Q: What is the target, and where does the binder sit?

A: It is an LXG domain-containing protein from Bacillaceae. The binder, a nanobody, is modelled against a mostly helical surface of hydrophobic and polar residues. Every structure and binding outcome here is computed, not measured.

Q: The target sequence is: MAQRLEQAEQQFLDNYKEFLQTIEEGIGSVAFFYREGFEENGDRLFTQMMEGFDSISTDSMTMLYVFSQKKELDAEMKAFYEKVEEAKRVQELPSIEEKMQRLTSEFMPAFQRWKILVDNVTD

The starting nanobody, numbered sequentially rather than by an antibody scheme, is: QLQLVESGGGLVQAGGSLRLSCTASGSTKIMGWFRQGPGKEREFVASIFVSSGFTYYVDSVKGRFTISRDNAKNTLYLQMNSLKSEDTAVYYCAAVPASSPNYFAHWGKGTRVTVSS

Binder Ala105, in the CDR3 loop, rests against target Phe32 and Glu36. Is the nanobody predicted to bind better with p.Ala105Trp?

A: No, far worse. The mutant cannot be placed reliably on the target, perhaps because an indole is too large for the space alanine occupies.

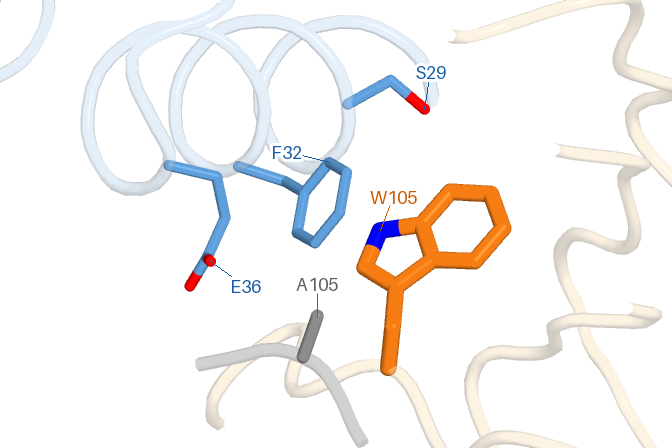
Binder p.Ala105Trp is shown with the old side chain gray, the new one orange, and target Ser29, Phe32 and Glu36 blue. Throughout, dashed lines are the polar contacts of just the one model drawn; the text counts only contacts that most of the models share.

Q: Binder Phe54, in CDR2, touches target Thr22. Is predicted binding enhanced by p.Phe54Arg?

A: No, greatly diminished. No dependable complex emerges, which suggests that a flexible, charged chain cannot replace the ring's packing.

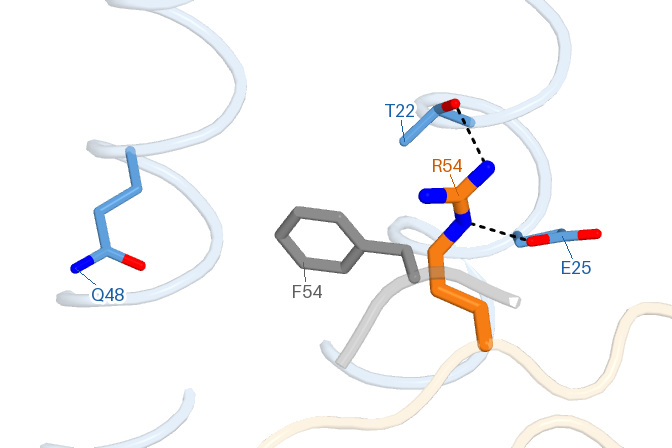
Binder p.Phe54Arg is shown with target Thr22, Glu25 and Gln48.

Q: Binder Phe49, also in CDR2, lies across target Thr22, Glu25, Gly26 and Ser29. Is p.Phe49Trp predicted to gain affinity?

A: No, to lose a great deal. Its position on the target becomes uncertain. The space over target Gly26 may fit a phenyl ring but not a larger indole.

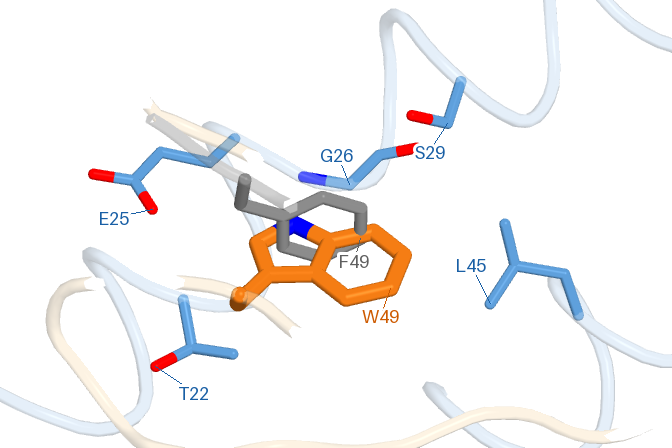
Binder p.Phe49Trp is shown with target Thr22, Glu25, Gly26 and Ser29.

Q: Binder Ser52 touches target Thr22 and hydrogen-bonds to target Glu25 through both backbone and side chain. Is p.Ser52Lys expected to harm binding?

A: Yes, it is predicted to be harmful. Lysine bonds to target Gln21 and lies against Glu25, keeping the backbone bond but losing the side-chain bond and the Thr22 contact. Binder Phe54 gains contacts, while Ile30, Phe34 and Phe49 lose some. Serine's small hydroxyl probably suits this spot better than a long cation.

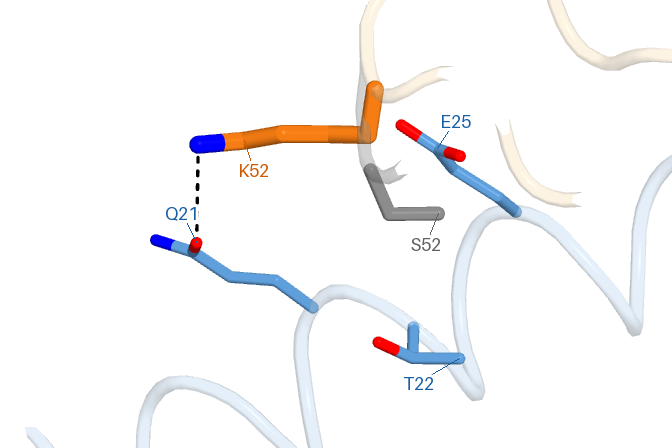
Binder p.Ser52Lys is shown with target Gln21, Thr22 and Glu25.

Q: Binder Tyr103, in CDR3, covers target Gly28 and Ala31. Does p.Tyr103Gly give better predicted affinity than the best design so far?

A: No, much poorer, with no trustworthy docked arrangement. Glycine probably leaves those small residues uncovered and may loosen the loop.

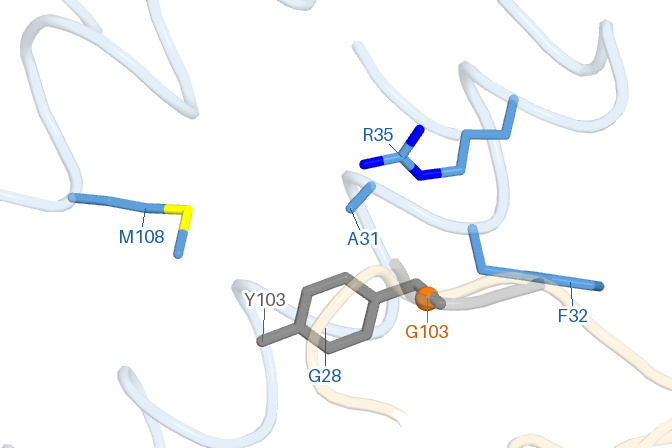
Binder p.Tyr103Gly is shown with target Gly28, Ala31, Phe32 and Met108.

Q: Binder Asn102 makes a backbone hydrogen bond to target Arg35. Suppose p.Asn102Asp is introduced: what happens to binding?

A: It is predicted to improve, and this mutant becomes the best design so far. The backbone bond is unchanged, so the contacts do not explain the gain, though a negative charge near arginine may help.

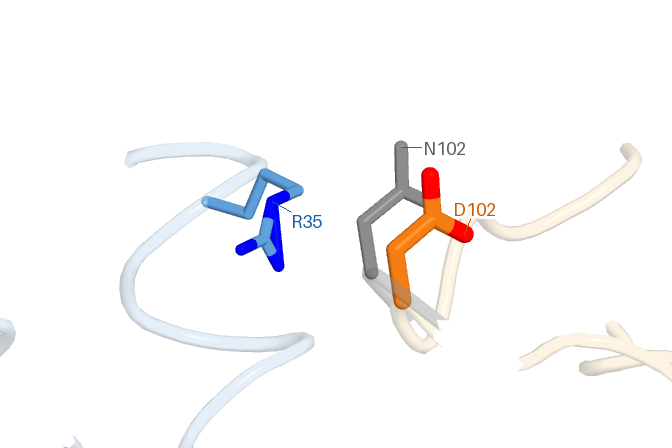
Binder p.Asn102Asp is shown with target Arg35.

Q: With Asp102 kept, is the nanobody predicted to bind better with p.Phe49Ile, which replaces the ring over target Thr22, Glu25, Gly26 and Ser29?

A: No, far worse. The model finds no convincing placement. Isoleucine is hydrophobic too, so the ring's flat shape probably matters.

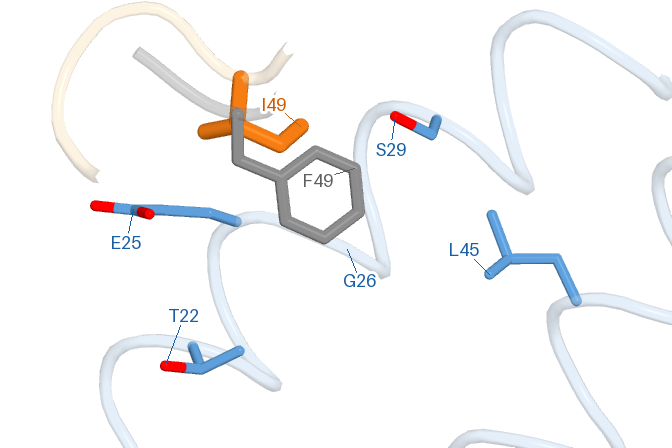
Binder p.Phe49Ile is shown with target Thr22, Glu25, Gly26 and Ser29.

Q: Binder Phe104 touches target Arg35 in the starting design but now has no consistent partner. Is modelled binding enhanced by p.Phe104Thr?

A: Yes, enhanced, and the mutation is carried forward with Asp102. Threonine only grazes target Arg35, which explains little. A small polar residue may suit this charged edge better than an idle ring.

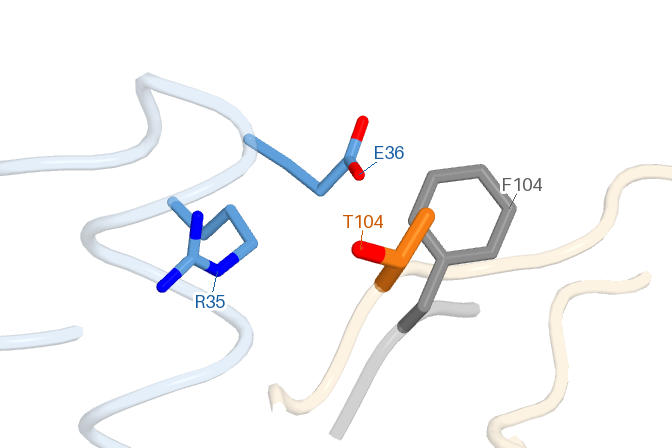
Binder p.Phe104Thr is shown with target Arg35 and Glu36.

Q: Binder Phe49 still meets target Thr22, Glu25, Gly26 and Ser29. Is p.Phe49Tyr a predicted gain in affinity?

A: No, a large loss. Tyrosine touches only Glu25. Binder Val50 and Ser51 lose their backbone bonds to that glutamate, and Ser52 leaves target Thr22. The added hydroxyl seems to displace CDR2, outweighing a new salt bridge from binder Asp102 and a hydrogen bond from Thr104, both to target Arg35.

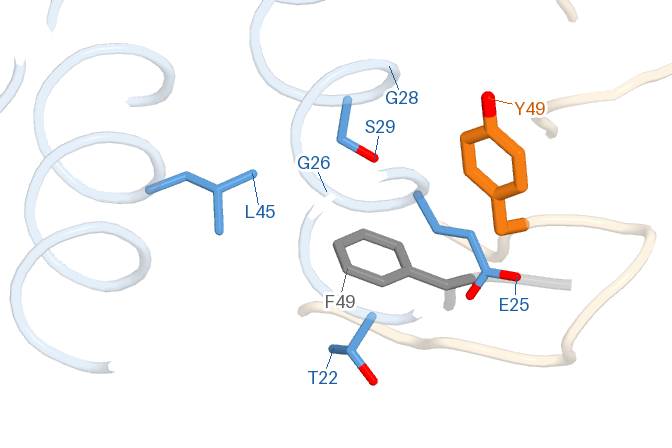
Binder p.Phe49Tyr is shown with target Thr22, Glu25, Gly26 and Ser29.

Q: Binder Ala94, at the base of CDR3, just brushes target Phe32. Is p.Ala94Ile expected to be harmful?

A: Yes, predicted binding is worse. Isoleucine makes fuller contact with Phe32, so the contacts do not account for the loss. Its branched bulk might strain the loop's base.

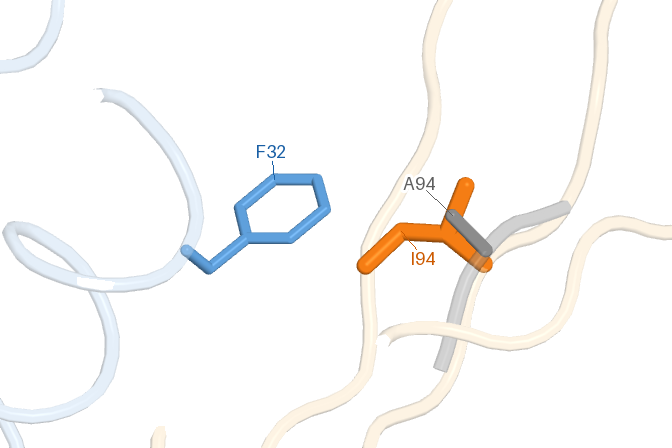
Binder p.Ala94Ile is shown with target Phe32.

Q: With Asp102 and Thr104 present, does p.Phe49Trp, enlarging the ring over target Thr22, Glu25, Gly26 and Ser29, give better computed affinity than the best design so far?

A: No, much poorer. Tryptophan meets target Glu25 and Gly28, and CDR2 loses the same backbone bonds and Thr22 contact as with tyrosine. Extra bulk again appears to dislodge the loop.

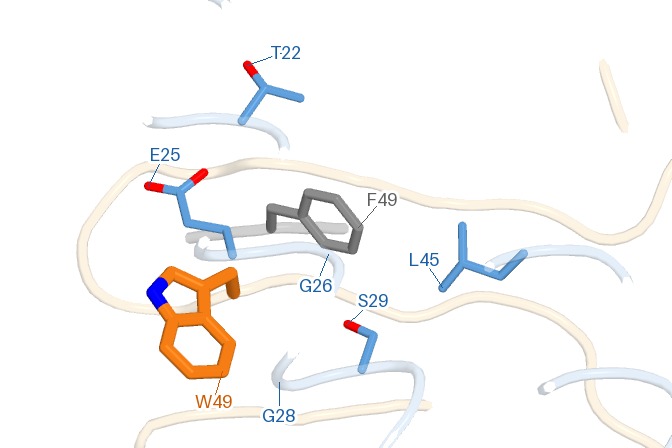
Binder p.Phe49Trp is shown with target Thr22, Glu25, Gly26, Gly28 and Ser29.

Q: Binder Tyr56, just beyond CDR2, reaches target Phe33, Leu45 and Gln48. What would p.Tyr56Ile do to binding?

A: It is predicted to weaken it. Isoleucine retains only Leu45, probably because it is too short to span the patch.

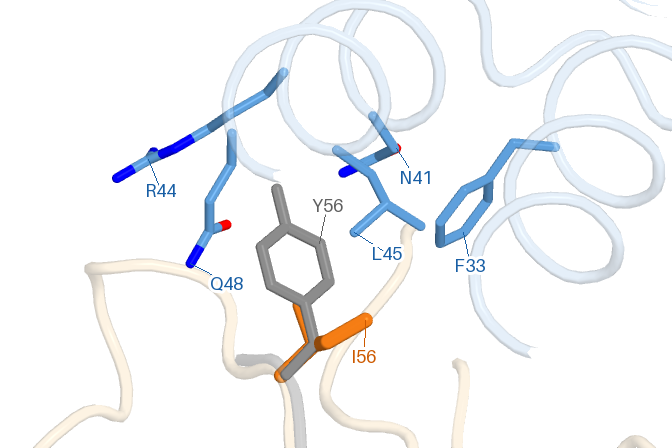
Binder p.Tyr56Ile is shown with target Phe33, Leu45 and Gln48.

Q: Binder Ser47, on the strand entering CDR2, has no stable contact with the target. Is the nanobody predicted to bind better with p.Ser47Leu?

A: Yes, better, and Leu47 joins Asp102 and Thr104. It settles against target Phe33, while binder Phe49 trades target Ser29 for Met49. Leucine plausibly fills a hydrophobic gap that serine leaves open.

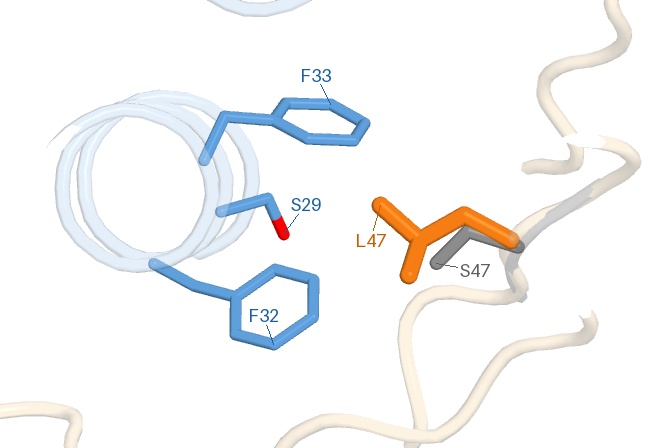
Binder p.Ser47Leu is shown with target Ser29, Phe32 and Phe33.

Q: Binder Phe49 now contacts target Thr22, Glu25, Gly26 and Met49. Is predicted binding enhanced by p.Phe49Ile in this setting?

A: No, sharply diminished. Isoleucine keeps only Glu25, and binder Val50, Ser51 and Ser52 lose their backbone bonds to it. Phenylalanine's particular shape probably holds the loop where those bonds can form.

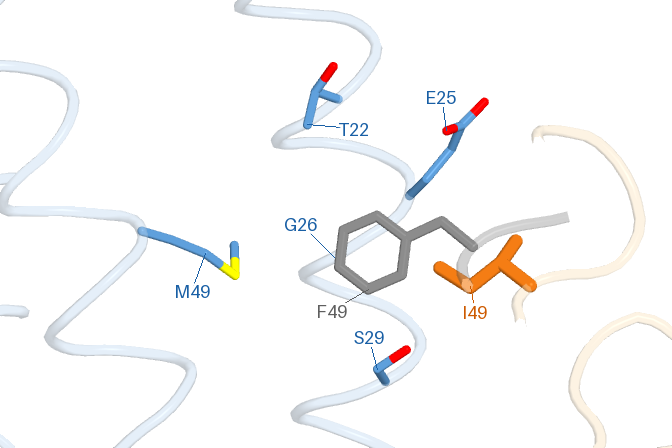
Binder p.Phe49Ile is shown with target Thr22, Glu25, Gly26 and Met49.

Q: Binder Phe54 now lies against target Thr22 and Met49. Is p.Phe54Arg predicted to raise affinity here?

A: No, to reduce it greatly. Arginine keeps Thr22 but not Met49, and binder Phe49 loses both while regaining target So the two rings may work as a unit.

Q: Which target contact does binder Phe49 regain?

A: Ser29, which apparently cannot make up for the lost hydrophobic packing.

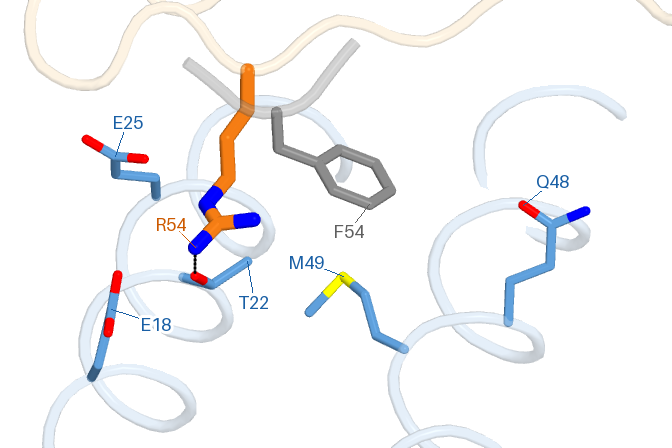
Binder p.Phe54Arg is shown with target Thr22, Glu25 and Met49.

Q: Binder Tyr103 now covers target Gly28, Ala31, Phe32 and Met108. Is p.Tyr103Phe expected to harm binding?

A: No, it is predicted to be about neutral, and tyrosine stays. Phenylalanine touches the same residues, suggesting that the ring matters more than the hydroxyl.

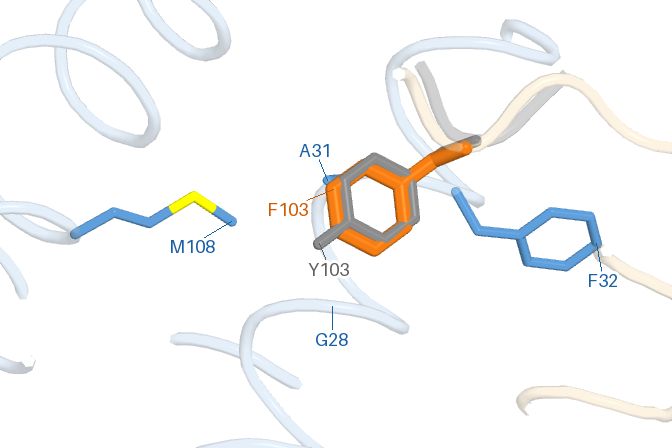
Binder p.Tyr103Phe is shown with target Gly28, Ala31, Phe32 and Met108.

Q: Binder Ile30, in CDR1, leans on target Phe32. Does p.Ile30Val give better predicted affinity than the best design so far?

A: No, about equal, so isoleucine stays. Valine touches target Ser29 and Phe32. Binder Leu47 also reaches that serine, and binder Ala94 gains contact with Phe32 as Tyr103 loses it. These shifts may cancel out.

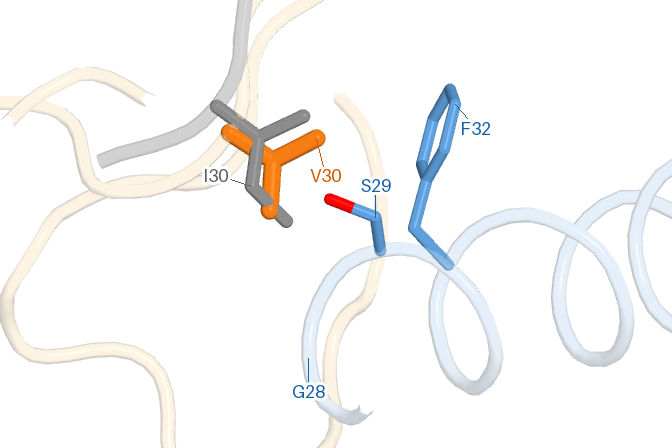
Binder p.Ile30Val is shown with target Gly28, Ser29 and Phe32.

Q: Which design is best overall?

A: The p.Ser47Leu/p.Asn102Asp/p.Phe104Thr mutant, which has a confidently modelled interface and is predicted to bind far better than the start. Its sequence is: QLQLVESGGGLVQAGGSLRLSCTASGSTKIMGWFRQGPGKEREFVALIFVSSGFTYYVDSVKGRFTISRDNAKNTLYLQMNSLKSEDTAVYYCAAVPASSPDYTAHWGKGTRVTVSS

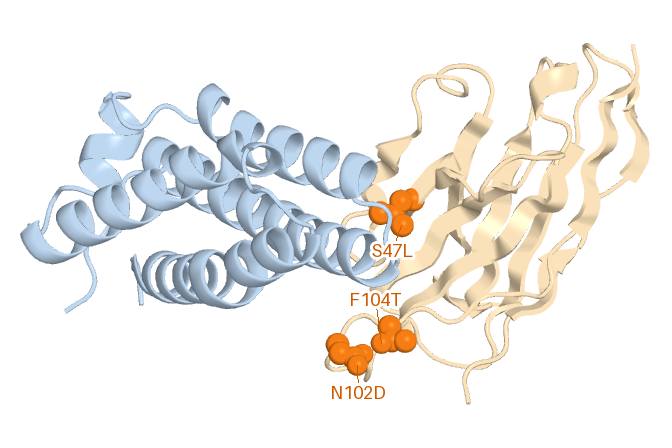
The final complex is shown with the target pale blue, the binder pale orange, and the side chains changed by p.Ser47Leu/p.Asn102Asp/p.Phe104Thr as orange spheres.

Q: What does this target want from a binder?

A: The predictions favor hydrophobic cover for target Phe32, Phe33 and Phe38, supplied by binder Ile30, Phe34, Phe44, Leu47, Tyr56, Val96 and Trp107. In CDR2 they favor phenylalanines at 49 and 54 and serine at 52, with the backbone of residues 50 to 52 bonded to target Glu25. In CDR3 they favor aspartate at 102 and threonine at 104 near target Arg35, and either tyrosine or phenylalanine at 103.

They disfavor tryptophan, tyrosine or isoleucine at binder position 49, long cations at 52 or 54, removing the rings at 56 or 103, and bulky replacements for the alanines at 94 and 105.